Engineer: What is the starting design, and how does it sit on the target, a lipocalin-like domain-containing protein from Cytophagales?

Target: MSLSIKSILGILLVSWLPFCERNNTKKLLVNKWQFASINEIKKASQLDPKDLEKNTKEEQEELDKMLQDIYSKSYYEFTKDKKYIINKTQSREKGSWEFAEDGKRLLLTDSKGGSTILYIKELTNAKLTLAIGSDSLGKAMTLIPFK

Starting binder: SNKELAEKIKAKLRSILANGEPVSWVYLQNLLRIYIAATRPIDEPINLDYDSLTDDEREVYDLVVKIDEQQQ

Co-folded model of the target and the binder:
Amino acid sequence: MSLSIKSILGILLVSWLPFCERNNTKKLLVNKWQFASINEIKKASQLDPKDLEKNTKEEQEELDKMLQDIYSKSYYEFTKDKKYIINKTQSREKGSWEFAEDGKRLLLTDSKGGSTILYIKELTNAKLTLAIGSDSLGKAMTLIPFK
Amino acid sequence: SNKELAEKIKAKLRSILANGEPVSWVYLQNLLRIYIAATRPIDEPINLDYDSLTDDEREVYDLVVKIDEQQQ
């Protein structure tokens, strides 16, 4: 009686948790996001920190101004109908997004049929951290809601 | 527009060339990487090997090389 009923309820609750977490993750992801800082833009531009150290102060300030211009106009947007937009100052990429089977990766398919995998490292209502490429080490990019 | 940064980078490079403004090679390479990153899909690695670049990217690369040669 009680063991059988508790086991059935326990099984149902465990089976429900992954669905609830994935659904909540989708609700949080659907937003418009911008780079959190100049450092995130530098990561996206694949700038080598050792080379950045070689810039003069004036060169670094001018580089940061140019990068800030990108930051103010660039965004990543994910919509409820599973479309995405990546708007960079020189380019605008569109496509569809889906969660991979593990619920932790995003599969992006662009308009040309190209595929990209992003790993969600953190997602809250204030923060989205994505790993770009196949290696999450040191290449994670932090985004915040777009103003 | 999406073209604003690209044009700013090209204009800056052309201004450096025209005025003989002293800049480091590393700064020039950083400008080139930013130009390429702004135009390419997310997560695409940037390889500065000339044969790997598009015609548009090669135009900017050639500006960078011309500036560097001017400063020698």

Analyst: It is a 72-residue minibinder, and the model finds no reliable placement for it. All structures and binding outcomes here are computed, not measured. Each candidate adds binder mutations to the running best, initially this design.

Engineer: What does K12Y+R40H do?

Analyst: It is predicted to be harmful. A first-helix lysine and a loop arginine give way to rings, removing positive charge, but neither design docks convincingly, so no contacts explain the decline.

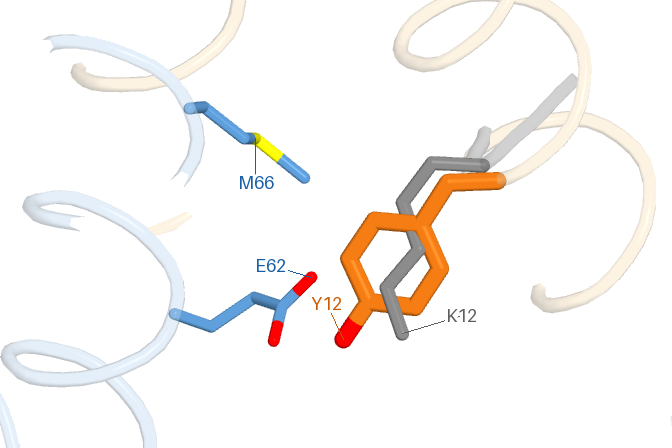
K12Y near target E62 and M66, with the old side chain gray, the new one orange and target residues blue. Throughout, dashed lines are the polar contacts of just the one model drawn; some don't hold up in repeat predictions, and the text doesn't count them.

Engineer: And L31K+A37L+E44D?

Analyst: Predicted binding is reduced. The second helix gains a charge at 31 and bulk at 37, and a loop acid shortens. With placement still uncertain, the cause is unclear.

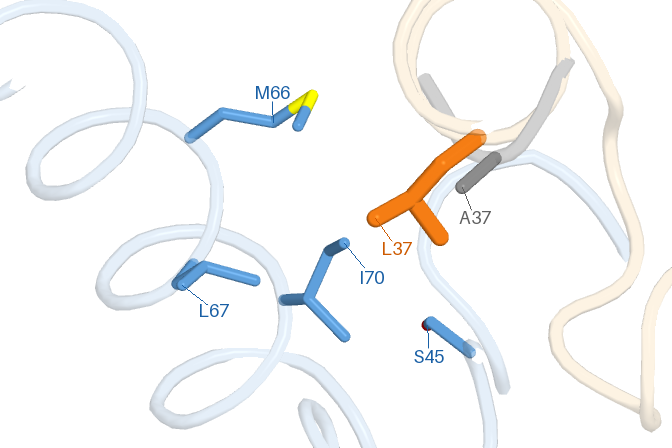
A37L with target S45, M66, L67 and I70, the old binder laid onto the new pose.

Engineer: How about Y27W+R40K?

Analyst: Predicted binding is essentially unchanged. The second helix keeps an aromatic ring, the loop keeps a positive charge, and the binder still has no settled position.

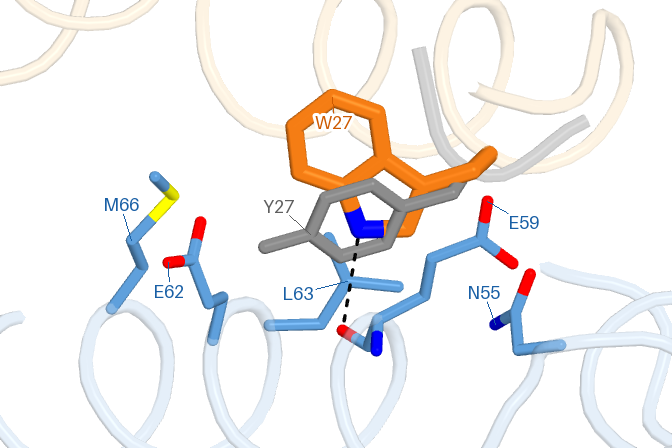
Y27W with target N55, E59, E62, L63 and M66.

Engineer: What comes of L5I+D43I?

Analyst: The modelled interface improves, making this the running best. A defined pose appears, with I5 in the first helix against target D69 and I70. Loop residue I43 nestles among target Y76, I86, L118, I132 and M141, and its backbone hydrogen-bonds to target T116. That greasy patch plausibly suits isoleucine better than a charged aspartate, though the two mutations are not separated.

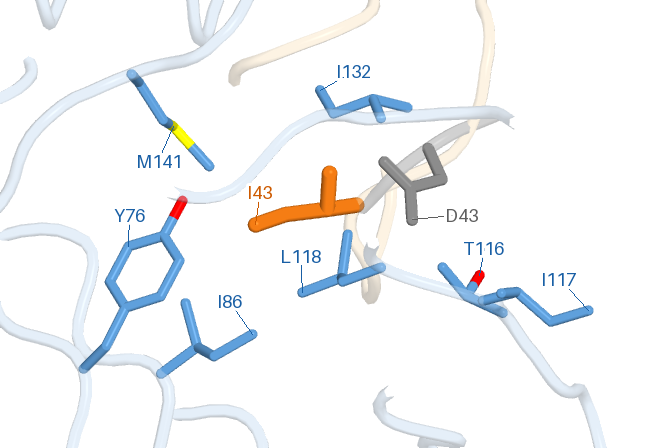
D43I with target Y76, I86, T116, L118, I132 and M141.

Engineer: Building on that, R33V+E44K+P45A?

Analyst: Together they are predicted to be harmless, without a gain, and are dropped. V33 meets target L47 as arginine did, and K44 keeps the backbone hydrogen bond to target Q46, so neither contact seems to need the original charge. A45 only grazes target I132, where proline rested.

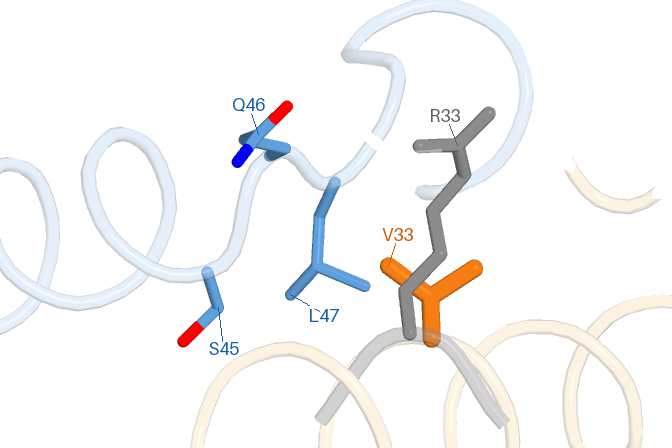
R33V with target S45, Q46 and L47.

Engineer: What about L31Y+I42A?

Analyst: The binder is less likely to bind, by the model, and its pose becomes uncertain. L31 lay against target M66, and loop residue I42 against target D110 and T116. Tyrosine may crowd the first site, or alanine may underfill the second.

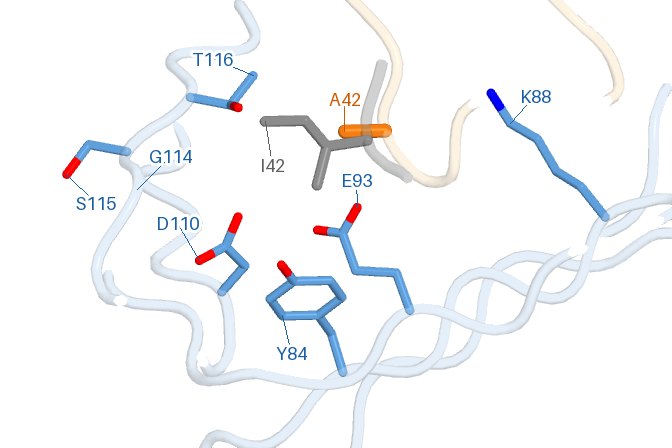
I42A with target K88, E93, D110 and T116.

Engineer: And Y27F+I42W?

Analyst: Predicted binding stays about level, so the running best stands. F27 loses tyrosine's hydrogen bond to target E62 but lies along target E59, E62 and L63. W42 reaches the hydrophobic patch around target Y76, I86 and M141, while binder I43 loses target Y76 and I132. The neighbors may simply be competing for one surface.

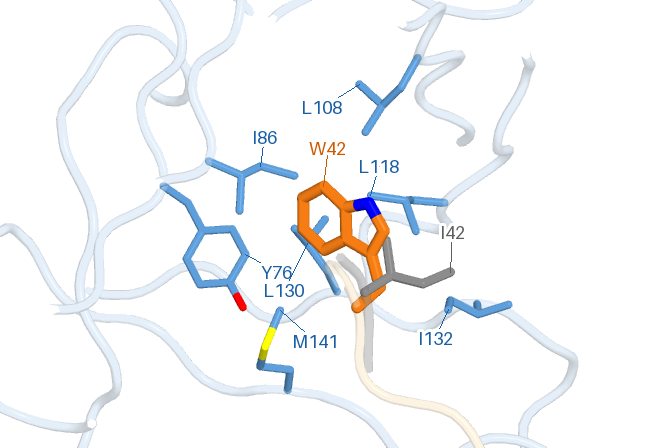
I42W with target Y76, I86, L118 and M141, the old binder laid onto the new pose.

Engineer: What does R40P do alone?

Analyst: It is predicted to be harmful. R40's backbone hydrogen-bonded to target K88, and with proline there is no dependable pose. Proline restricts the backbone and lacks an amide hydrogen, so it probably disrupts the loop's fit.

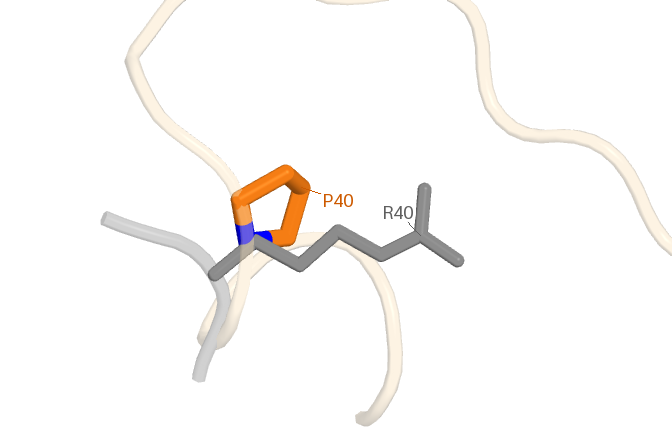
R40P laid onto the earlier design's pose, with no target residue close enough to draw.

Engineer: How does Y27F+N30S+Y35F fare?

Analyst: Predicted binding is improved, and these second-helix mutations carry forward. F27 stays against target E59 and L63, giving up the hydrogen bond to target E62 while its backbone gains one to target N55. The smaller S30 keeps target L63 but releases L47. Position 35 makes no consistent contact either way. Binder I5 and I9 now reach target M66, suggesting the helices settle differently, but no single mutation can take the credit.

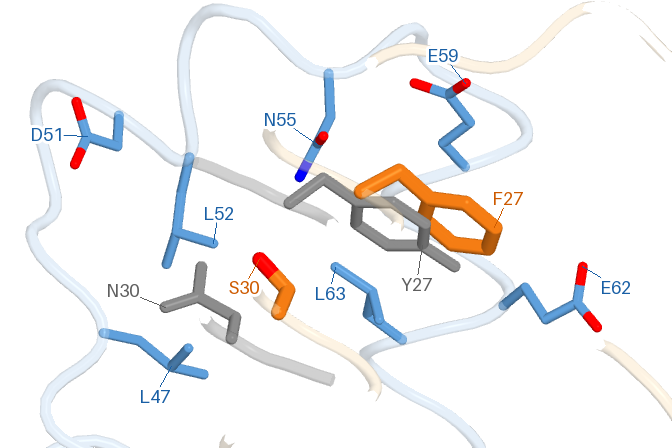
Y27F and N30S with target L47, N55, E59, E62 and L63.

Engineer: And A38V?

Analyst: The modelled interface holds about steady, and alanine stays. Valine keeps the contact with target I70 and adds Q90, but the backbone hydrogen bond to target T89 goes. The extra bulk appears tolerated without being useful.

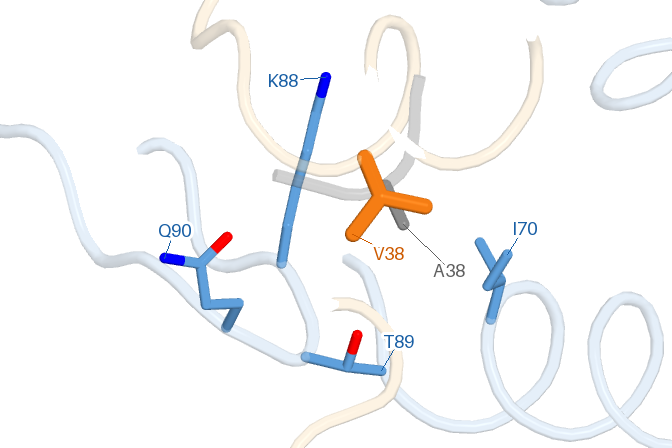
A38V with target I70, K88, T89 and Q90.

Engineer: What happens with F27L+D56N?

Analyst: The modelled interface deteriorates sharply. L27 retains target L63 but loses E59 and N55. In the third helix, N56 hydrogen-bonds to target Q90, which aspartate only brushed. Leucine may cover the target helix less well than a flat ring, although removing the charge at 56 could also contribute.

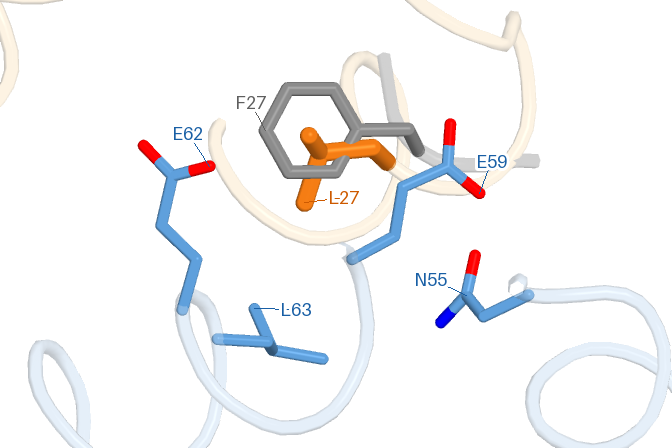
F27L with target N55, E59, E62 and L63.

Engineer: And R40P+E57Q?

Analyst: Predicted binding is greatly reduced, and the pose is no longer trustworthy. E57, in the third helix, had no regular target contact, whereas R40's backbone held target K88. Proline is the likelier cause, given its earlier effect alone.

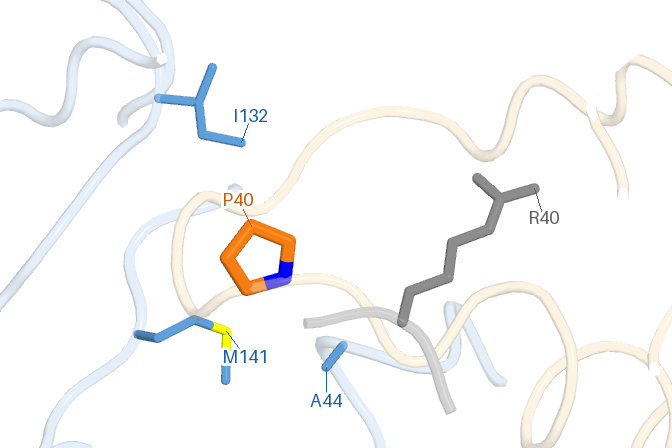
R40P laid onto the earlier design's pose, with target A44, I132 and M141.

Engineer: What about I5L+L31I?

Analyst: The pair is predicted to be helpful and joins the running best. The restored L5 keeps target I70, exchanging M66 and T89 for Q90. I31 keeps target M66 and releases L63. Nearby, binder I34 gains target M66, and binder F27 gains target E62 while losing its bond to N55. Both mutations change shape rather than chemistry, so a better hydrophobic fit is plausible.

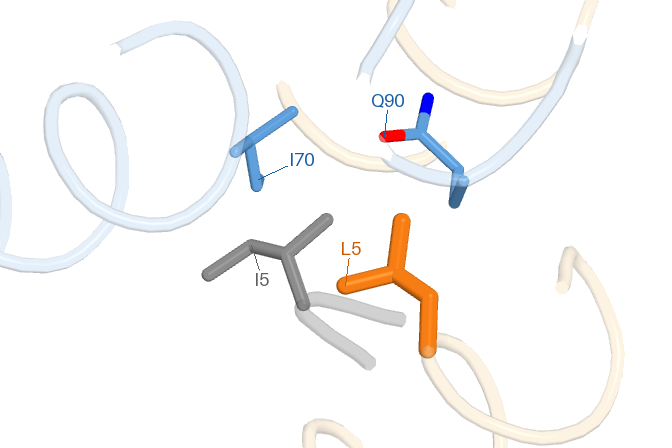
I5L with target I70 and Q90, the old binder laid onto the new pose.

Engineer: How does I31M+R33Y+I34T do?

Analyst: This candidate is much less likely to bind, by the model. M31 still touches target M66, but Y33 leaves target L47 for S45 and Q46. I34 spanned target L47, M66 and L67, and the smaller, polar threonine keeps only M66. Binder K12 also loses its salt bridge to target E62. Uncovering those leucines is a likely cost, though the mutations cannot be judged separately.

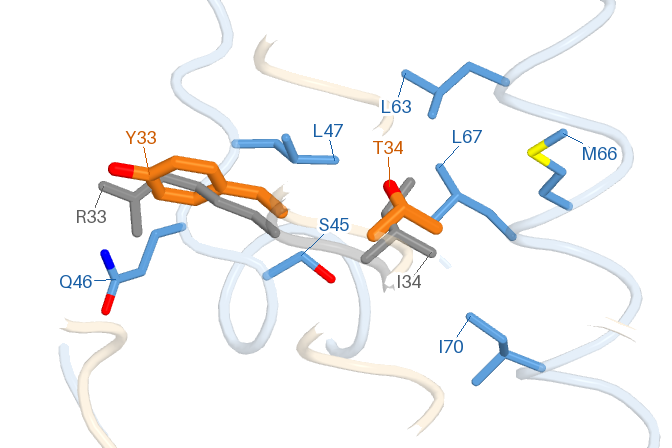
I34T and R33Y with target S45, Q46, L47, M66 and L67.

Engineer: And E44Q?

Analyst: Predicted binding is improved, so it is kept. Glutamine removes a loop charge while preserving the backbone hydrogen bond to target Q46. That unchanged contact does not explain the gain. The loop and adjoining helix may seat better, since binder I43 gains target L118 and binder A38 gains a backbone hydrogen bond to target K88.

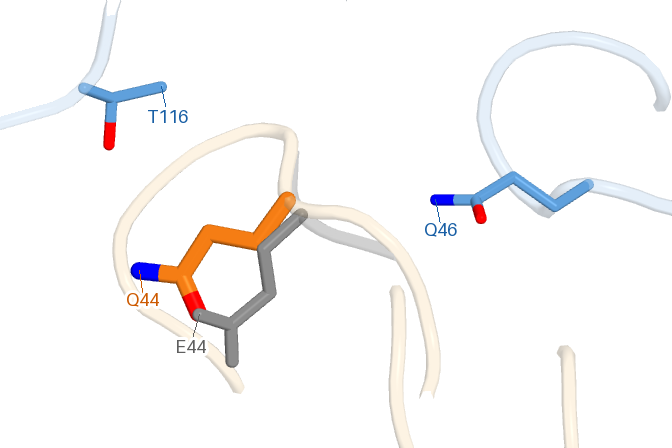
E44Q with target Q46 and T116.

Engineer: What does N2D+R33I+I46V do?

Analyst: It is predicted to be very harmful. D2, in the first helix, engages target T89 and Q90 more closely than asparagine engaged this region, and I33 keeps target L47. However, loop residue V46 loses isoleucine's snug contact and backbone hydrogen bond with target Q46. Binder A38's bond to target K88 and binder P45's contact with target I132 also vanish. A loosened loop may be responsible, but no mutation is isolated.

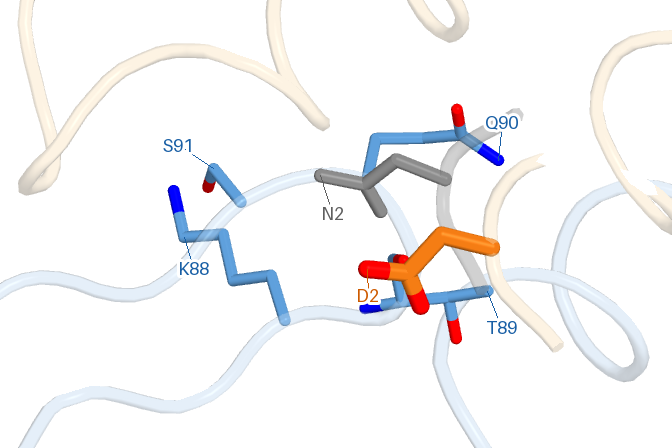
N2D with target K88, T89, Q90 and S91, the old binder laid onto the new pose.

Engineer: Which design is best overall?

Analyst: The one carrying Y27F+N30S+L31I+Y35F+D43I+E44Q, with position 5 back at leucine. Its modelled interface is confident, and its predicted binding is far better than the start's.

Final binder: SNKELAEKIKAKLRSILANGEPVSWVFLQSILRIFIAATRPIIQPINLDYDSLTDDEREVYDLVVKIDEQQQ

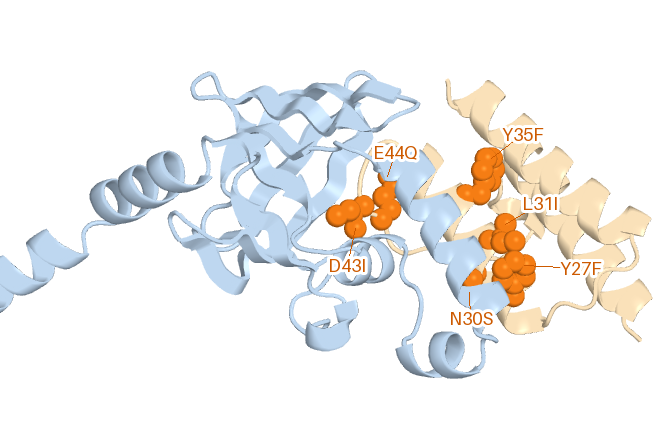
The final complex, target pale blue and binder pale orange, with side chains that differ from the start as orange spheres.

Engineer: So what does this target want from a binder?

Analyst: The predictions favor hydrophobic side chains on two surfaces. On the target's helical face, around L63, M66, L67 and I70, they favor binder L5, I9, I31 and I34, with an aromatic ring at 27 and small residues at 30, 37 and 38. On the patch formed by target L118, I132 and M141, they favor a nonpolar residue like binder I43, flanked by I42 and P45.

Polar contacts complete the modelled interface. Binder K8 and K12 form salt bridges with target D69 and E62. The backbones of binder A37 and A38 hydrogen-bond to target K88, and those of binder Q44 and I46 to target Q46, with glutamine preferred over glutamate at 44.

The clearest thing to avoid is proline at binder position 40. The predictions also caution against losing the ring at 27, a small polar residue at 34, and trimming 42 or 46, although each of these appears only alongside other mutations.